# Substitutions in a minibinder against a Methanocella MJ1316 domain protein

The target is the MJ1316 RNA cyclic group end recognition domain-containing protein from Methanocella.

Target sequence: MVTPRDVLNRLKWKEGESIGEATVFYVHRGAPGDSKAISGADIVDLGGFCFELNTGTCIPYHRVYKITYRGRTVFERYKKRADERGI

Starting binder: SEEEDEELQEIVDYMVEFAARLIAYVDRTGSRRALRQLRRDMRNMARMLAQYAGGRYERYRRVLERLLRARVAGMSAYARSLFEEFMRILA

Predicted structure:
Amino acid sequence: MVTPRDVLNRLKWKEGESIGEATVFYVHRGAPGDSKAISGADIVDLGGFCFELNTGTCIPYHRVYKITYRGRTVFERYKKRADERGI
Amino acid sequence: SEEEDEELQEIVDYMVEFAARLIAYVDRTGSRRALRQLRRDMRNMARMLAQYAGGRYERYRRVLERLLRARVAGMSAYARSLFEEFMRILA
Repeated sequence: MVTPRDVLNRLKWKEGESIGEATVFYVHRGAPGDSKAISGADIVDLGGFCFELNTGTCIPYHRVYKITYRGRTVFERYKKRADERGI
Repeated sequence: SEEEDEELQEIVDYMVEFAARLIAYVDRTGSRRALRQLRRDMRNMARMLAQYAGGRYERYRRVLERLLRARVAGMSAYARSLFEEFMRILA
């Protein structure tokens, strides 16, 4: 199973790839559509549990539901809406 | 606020699973690279917990401690020492 961390690490370290050309979509409660998107260029650290943005914000990989790279989707899974909570 | 607590509990549950797996891996393999990664991740998780929990940090730190302690209780003395190191970082 390919994870968001695996994809982002590949884009960062593989020759010919550039993490700065990726867009990362993650669940963020309160934002329009309960979603935020950031450029891979804003990521300053890829940790094991979360990645850090240049703003100091850490985003856990389990919140990521889509990654696009050079206009193509390279990672995707269902996004759970804030109002679709399970018990 | 109940939604915030649900989100925090979810994050803590993921941290417990991640930390337990990585501690067990480091203990099993003796990998120095994995140990360095574990320590980096412990610091990152502490920072993330502080960021997301705010004034609820102590409550969720204790939830994390209780849940992870249960996961490592049957592991080696070395694994338990790594757990204690994480608790010191969170303190």

Every structure and binding effect here is a computer prediction, with nothing measured.

## Step 1: R40K

Arg40, on the binder's second helix, only grazes target Asp45 and Leu46. With R40K, predicted binding stays about level. Lys40 forms a salt bridge with target Asp45, while the bridge between binder Glu7 and target Arg29 is lost, so the changes may offset each other. The starting design remains the current lead.

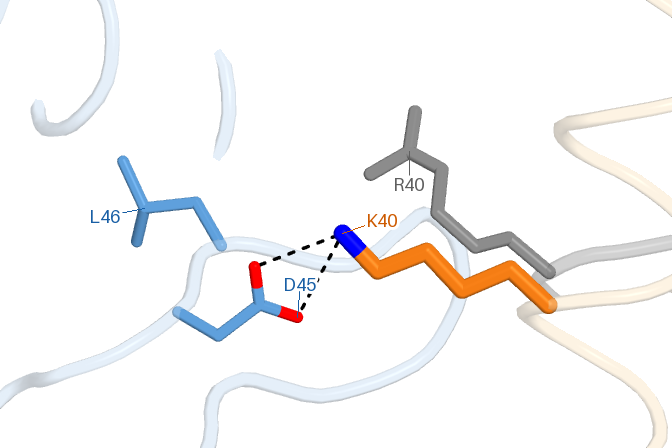
R40K beside target Asp45 and Leu46, with the old side chain in gray, the new one in orange and target residues in blue. Throughout, dashed lines are the polar contacts of just the one model drawn; the text goes by what most predictions agree on, which may be fewer bonds.

## Step 2: I11L

Ile11, on the binder's first helix, makes only glancing contact with target Phe49, His62 and Arg63. The predicted outcome of I11L is a gain of affinity. Leu11 rests against target Phe49. Leucine is the same size as isoleucine but branches farther from the backbone, which probably helps it meet the aromatic ring. This variant becomes the current lead.

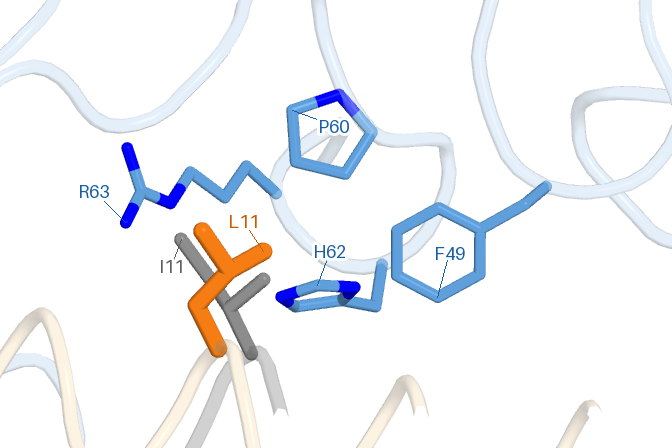
I11L with target Phe49, Pro60, His62 and Arg63.

## Step 3: R40K

R40K is now made with Leu11 present, in a model where binder Arg40 already forms a salt bridge with target Asp45. The variant is predicted to bind about on par with the current lead. Lys40 makes the same bridge, suggesting that either positive side chain will serve. Arg40 stays.

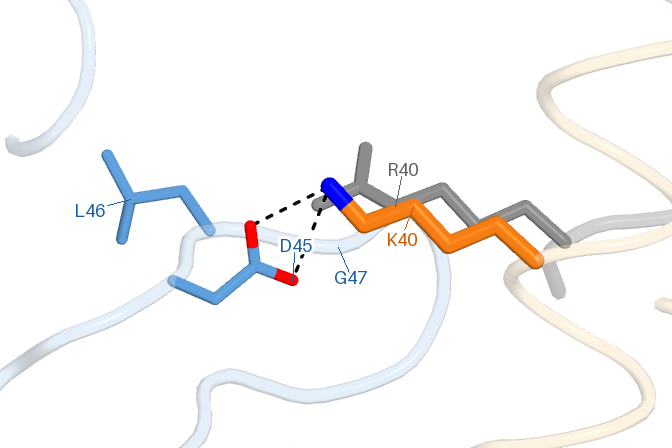
R40K near target Asp45, Leu46 and Gly47.

## Step 4: E7N+E10I

On the binder's first helix, Glu7 lies against target Arg29 and forms a salt bridge with it, while Glu10 just brushes target Ala82. Together, E7N+E10I decreases the predicted affinity.

Asn7 now contacts target Gly86 and Ile87, and Ile10 lies along target Glu84, Arg85 and Gly86. These contacts with the end of the target chain may be poor compensation for the lost charge pair, though the two substitutions cannot be judged separately. Neither is kept.

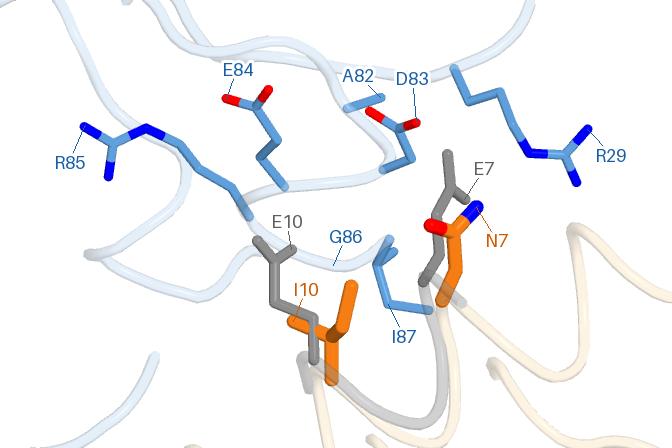
E7N+E10I with target Arg29 and the stretch from Ala82 to Ile87.

## Step 5: T29S

Thr29, on the binder's first helix, has no consistent contact with the target. The T29S variant is modelled to engage the target about as strongly as the current lead does. Ser29 finds no lasting partner either, so removing a methyl group here presumably leaves the interface undisturbed. Thr29 is retained.

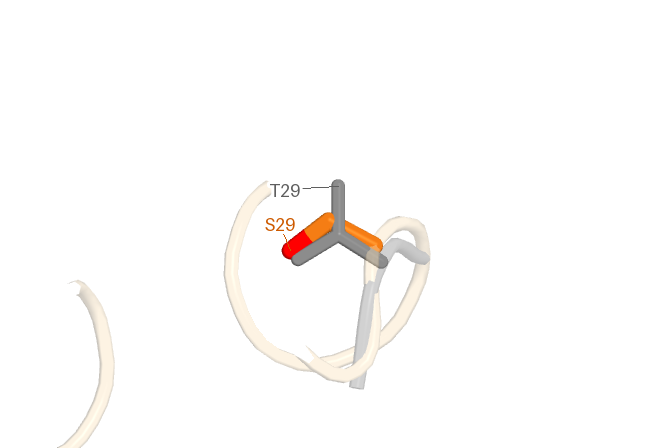
T29S on the binder, with no target residue near enough to be drawn.

## Step 6: M45W

Met45, on the binder's second helix, sits against target Phe49. M45W makes predicted binding much weaker. The variant cannot be placed reliably on the target, so there are no new contacts to interpret. A plausible explanation is that the bulky, rigid indole does not fit the space a flexible methionine occupies beside the ring. Met45 stays.

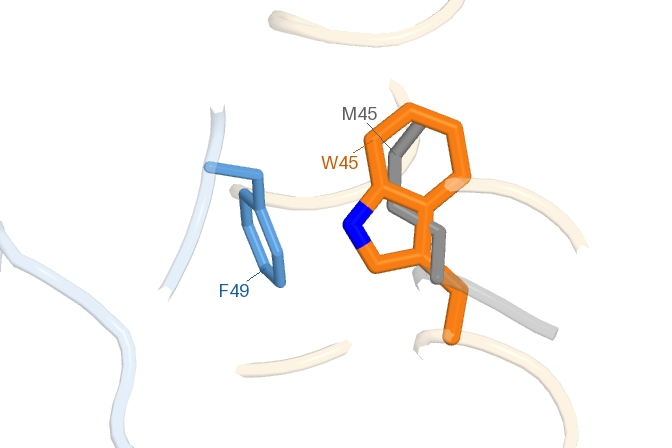
M45W next to target Phe49.

## Step 7: D41T

Asp41, on the binder's second helix, nestles against target Gly48 and hydrogen-bonds to its backbone. Given D41T, predicted binding drops sharply, and no trustworthy bound arrangement emerges. Threonine is neutral and branches close to the backbone, so its hydroxyl probably cannot reproduce the reach or hydrogen bonding of the carboxylate. The substitution is not carried forward.

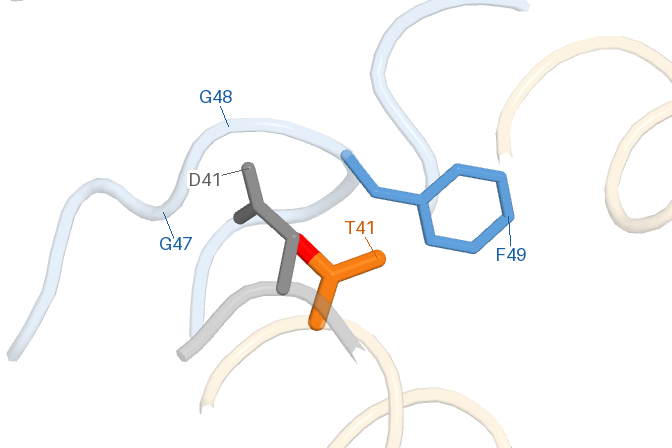
D41T beside target Gly47, Gly48 and Phe49.

## Step 8: F18N+Q51Y

Binder Phe18, on the first helix, covers target Gly48 and Phe49. Binder Gln51, on the second, only skims target Gly56, Thr57 and Cys58 in this model. For F18N+Q51Y, the prediction is a large loss of affinity.

Asn18 still touches target Phe49 but leaves Gly48, and Tyr51 hardly reaches target Thr57. Binder Leu11 and Met15 come away from Phe49, and binder Tyr52 loses a hydrogen bond to the backbone of target Cys58. Binder Glu10 gains polar contacts with target His62 and Arg63. A polar asparagine may unsettle the hydrophobic cluster around Phe49, but Tyr51 could share the blame. Both substitutions are discarded.

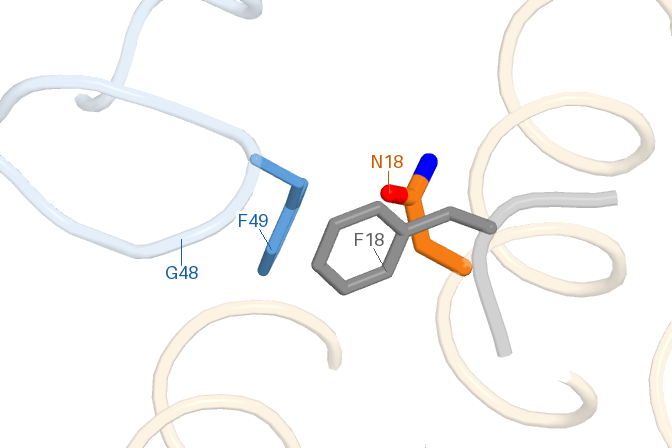
The F18N substitution with target Gly48 and Phe49.

## Step 9: D41N

D41N replaces binder Asp41, the hydrogen-bond partner of the target's Gly48 backbone, with a neutral residue of nearly the same shape. This binder is predicted to bind far more loosely than the current lead, and its position on the target is uncertain.

Since asparagine preserves size and still fares badly, as threonine does, the carboxylate itself probably matters. A charged oxygen is a particularly good acceptor for the exposed backbone NH groups of a loop. Asp41 stays.

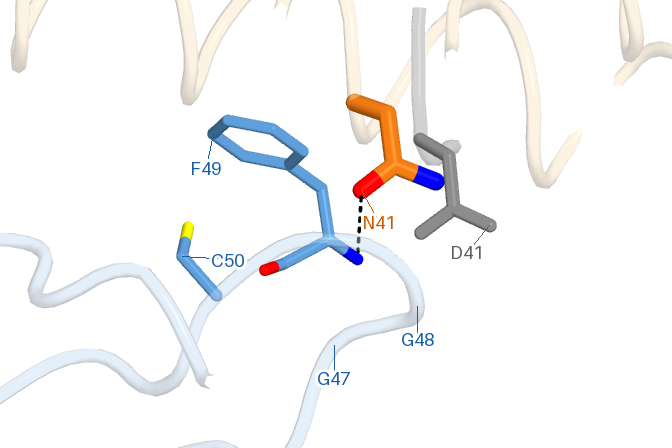
D41N alongside target Gly47, Gly48, Phe49 and Cys50.

## Step 10: F18M

F18M puts a flexible hydrophobic chain in place of binder Phe18, whose ring contacts target Gly48 and Phe49. The change greatly decreases the computed affinity.

Met18 keeps only the Phe49 contact, and binder Leu11 and Met15 again lose their hold on that ring. Binder Tyr14 gains a hydrogen bond to the Phe49 backbone and contact with target Pro60, while binder Asp41 also meets Phe49. Hydrophobicity alone is evidently not enough at position 18, and the cost may come from rearranging the neighbouring side chains. The current lead is unchanged.

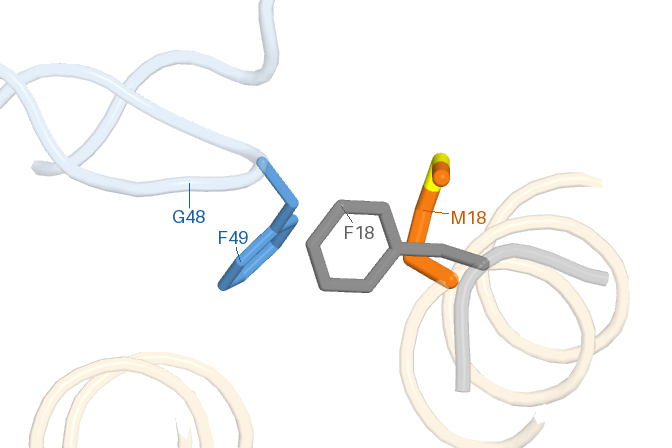
F18M beside target Gly48 and Phe49.

## Step 11: Q37H

Gln37, on the binder's second helix, lightly touches target Arg5, Gly47 and Gly48. The Q37H variant is expected to engage the target about as strongly as the current lead. His37 makes no persistent contact, which suggests that the glutamine's marginal ones contribute little. Gln37 is kept.

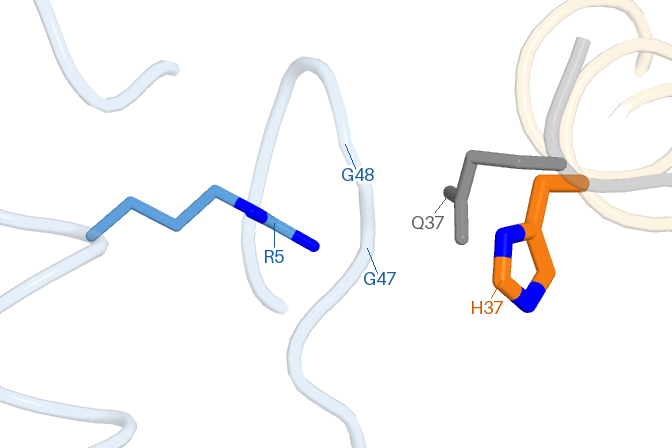
Q37H with target Arg5, Gly47 and Gly48.

## Step 12: E7R

E7R reverses the charge of binder Glu7, which rests on target Arg29 in a salt bridge. The substitution makes predicted binding weaker. Arg7 still lies against Arg29, now bringing like charges together. Trading attraction for repulsion is the likely cause, and a new bridge from binder Asp13 to target Arg85 apparently does not make up for it. Glu7 stays.

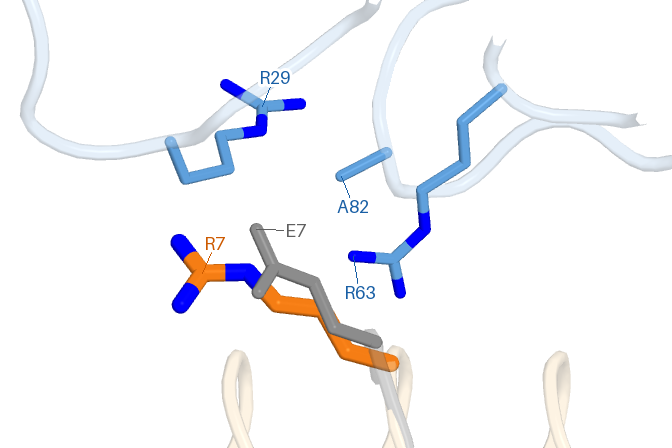
E7R among target Arg29, Arg63 and Ala82.

## Step 13: M48V

Met48, on the binder's second helix, lies across a hydrophobic patch formed by target Phe49, Cys50, Cys58 and Pro60. With M48V, predicted binding rises.

Val48 touches the same residues. Elsewhere, binder Asp41 adds a hydrogen bond to the backbone of target Phe49, and binder Glu7 gains a salt bridge with target Arg63. Binder Leu11 loses contact with Phe49, and binder Tyr52 loses its bond to the Cys58 backbone. A compact, branched side chain may cover the patch with less loss of flexibility and let the helix settle against the target loop. M48V joins I11L in the current lead.

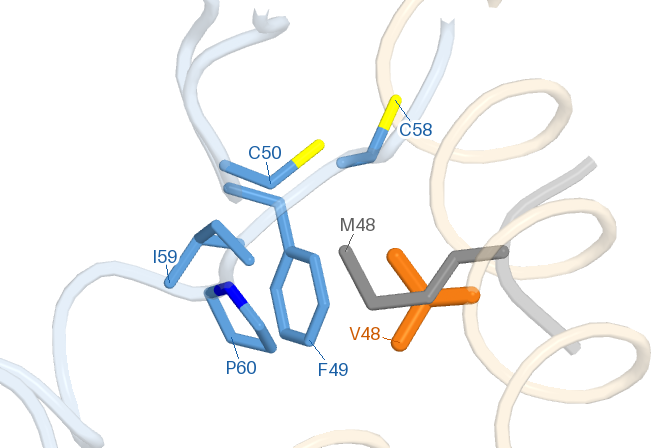
M48V with target Phe49, Cys50, Cys58, Ile59 and Pro60.

## Step 14: Q51D

In the current lead, binder Gln51 hydrogen-bonds to the backbone of target Cys58, in a strand. The predicted outcome of Q51D is essentially no change in affinity. The shorter Asp51 has no stable contact with the target, so that hydrogen bond seems dispensable, perhaps because water can satisfy the same groups. The substitution is not adopted.

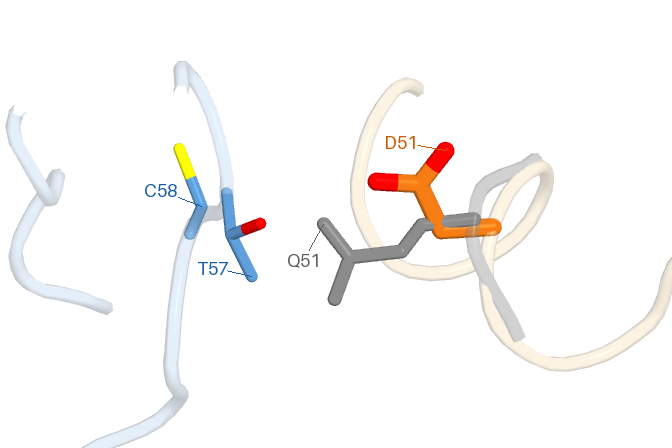
Q51D near target Thr57 and Cys58.

## Step 15: E3D+D41M

Binder Glu3, early in the first helix, forms salt bridges with target Arg29 and Arg85. Binder Asp41 sits against target Gly48 and Phe49, hydrogen-bonding to their backbone. The E3D+D41M variant is predicted to bind far more loosely than the current lead.

Asp3 holds on to Arg85, adding a backbone hydrogen bond, but loses Arg29. Met41 touches Gly48 without the hydrogen bonds. Binder Phe18 also leaves Gly48, while binder Glu10 picks up target His62 and Arg63. The earlier results at position 41 make the missing carboxylate the main suspect, although this pair does not isolate it. Neither substitution is kept.

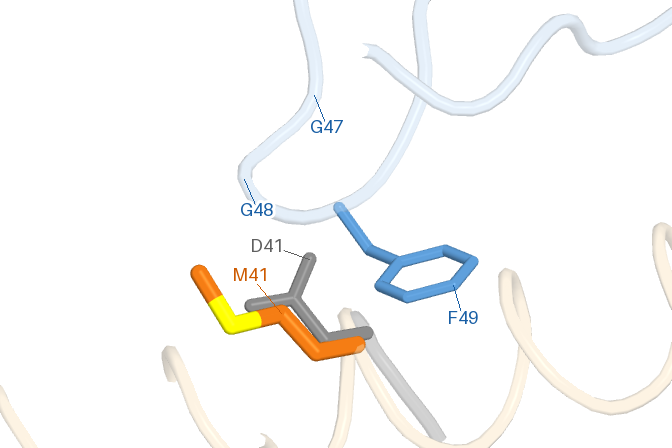
The D41M substitution beside target Gly47, Gly48 and Phe49.

## Step 16: R47S+Q51R

On the binder's second helix, Arg47 forms a salt bridge with target Glu52 and hydrogen-bonds to the backbone of target Gly56. Binder Gln51 bonds to the backbone of target Cys58. R47S+Q51R decreases the modelled affinity.

Ser47 has no lasting target contact, Arg51 merely grazes target Gly56 and Thr57, and binder Val48 slips off target Cys50 and Cys58. Since Q51D gives up its hydrogen bond at no clear cost, the loss of Arg47 or the arrival of a bulky Arg51 is the likelier cause. The pair is dropped.

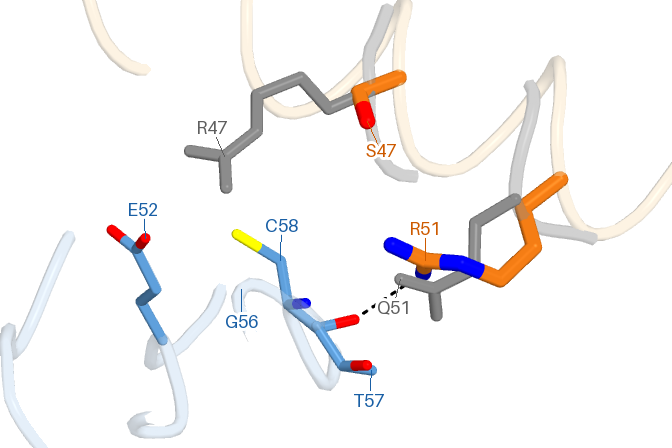
R47S+Q51R with target Glu52, Gly56, Thr57 and Cys58.

## Step 17: F18V+Y52E

Binder Phe18 contacts target Gly48 and Phe49, while binder Tyr52, on the second helix, leans on target Pro60. The F18V+Y52E variant is predicted to engage the target more strongly than the current lead does.

Val18 keeps the Phe49 contact, the binder's new Glu52 forms a salt bridge with target Arg63, and binder Leu11 settles onto Phe49 and Pro60. Some contacts go, including those of binder Arg47 with target Glu52 and binder Val48 with target Cys50, and binder Glu6 approaches the like charge of target Glu84.

Unlike the Asn18 and Met18 variants, this one has binder Leu11 and Met15 on Phe49. Valine may suit that cluster, or the new salt bridge may outweigh a cost at position 18. The background also now includes Val48, so neither substitution can take the credit alone. Both enter the current lead.

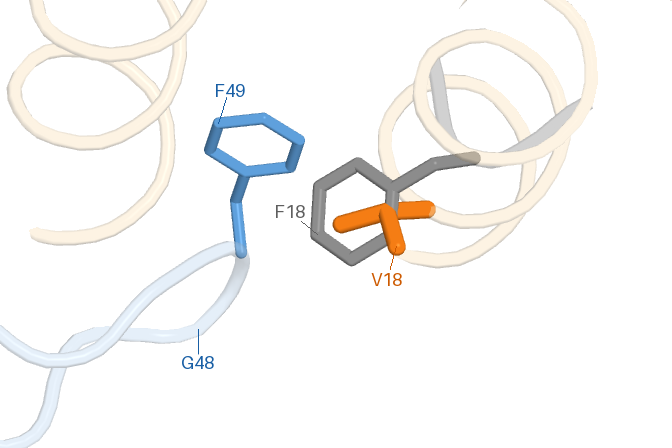
The F18V substitution with target Gly48 and Phe49.

## Step 18: V48L

Binder Val48 now rests on target Phe49 alone. V48L makes no appreciable difference to predicted binding. Leu48 reaches target Pro60 as well, binder Glu7 lies against target Arg29, and binder Glu6 moves away from target Glu84. These favorable-looking contacts do not explain the level result, but either branched side chain seems acceptable here. Val48 stays.

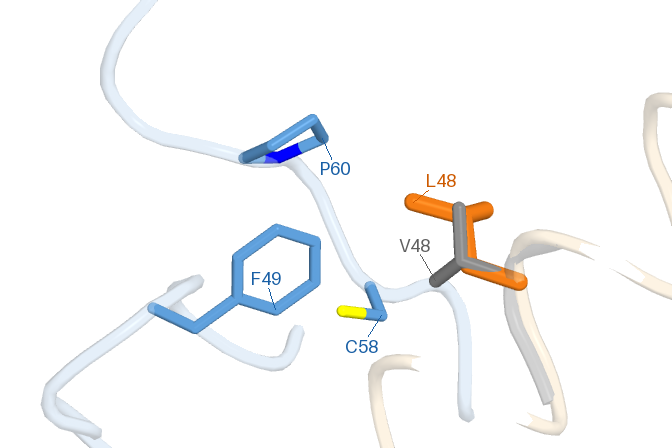
V48L beside target Phe49, Cys58 and Pro60.

## The design with I11L+F18V+M48V+Y52E

The best design overall comes from step 17 and carries I11L+F18V+M48V+Y52E. It is predicted to bind far better than the starting binder, with a confidently modelled interface.

Final binder: SEEEDEELQELVDYMVEVAARLIAYVDRTGSRRALRQLRRDMRNMARVLAQEAGGRYERYRRVLERLLRARVAGMSAYARSLFEEFMRILA

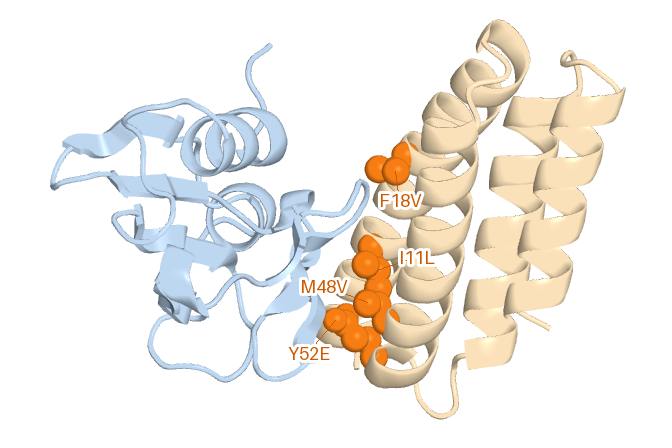
The final complex, with the target in pale blue, the binder in pale orange and side chains that differ from the start as orange spheres.

## What this target wants from a binder

The predictions favor a binder that surrounds target Phe49 with closely fitted hydrophobic side chains, here Leu11, Tyr14, Met15, Val18, Met45 and Val48. Leucine is preferred to isoleucine at binder position 11, and a branched valine or leucine suits position 48. Tryptophan at 45 and methionine at 18 are strongly disfavored, as is Asn18 when paired with Tyr51. Val18 is supported only in combination with binder Glu52.

The clearest polar preference is for binder Asp41, whose carboxylate meets the backbone of target Gly48 and Phe49. Every variant that replaces it, even with asparagine, has much weaker predicted binding.

Around this core, the models favor acidic binder residues facing the target's arginines: Glu3 at Arg85, Glu4 and Glu7 at Arg29, and Glu7 and Glu52 at Arg63. They argue against a positive charge at binder position 7, and against the E7N+E10I and R47S+Q51R pairs. Binder positions 29, 37, 40 and 51 tolerate the single substitutions tried, with no predicted gain.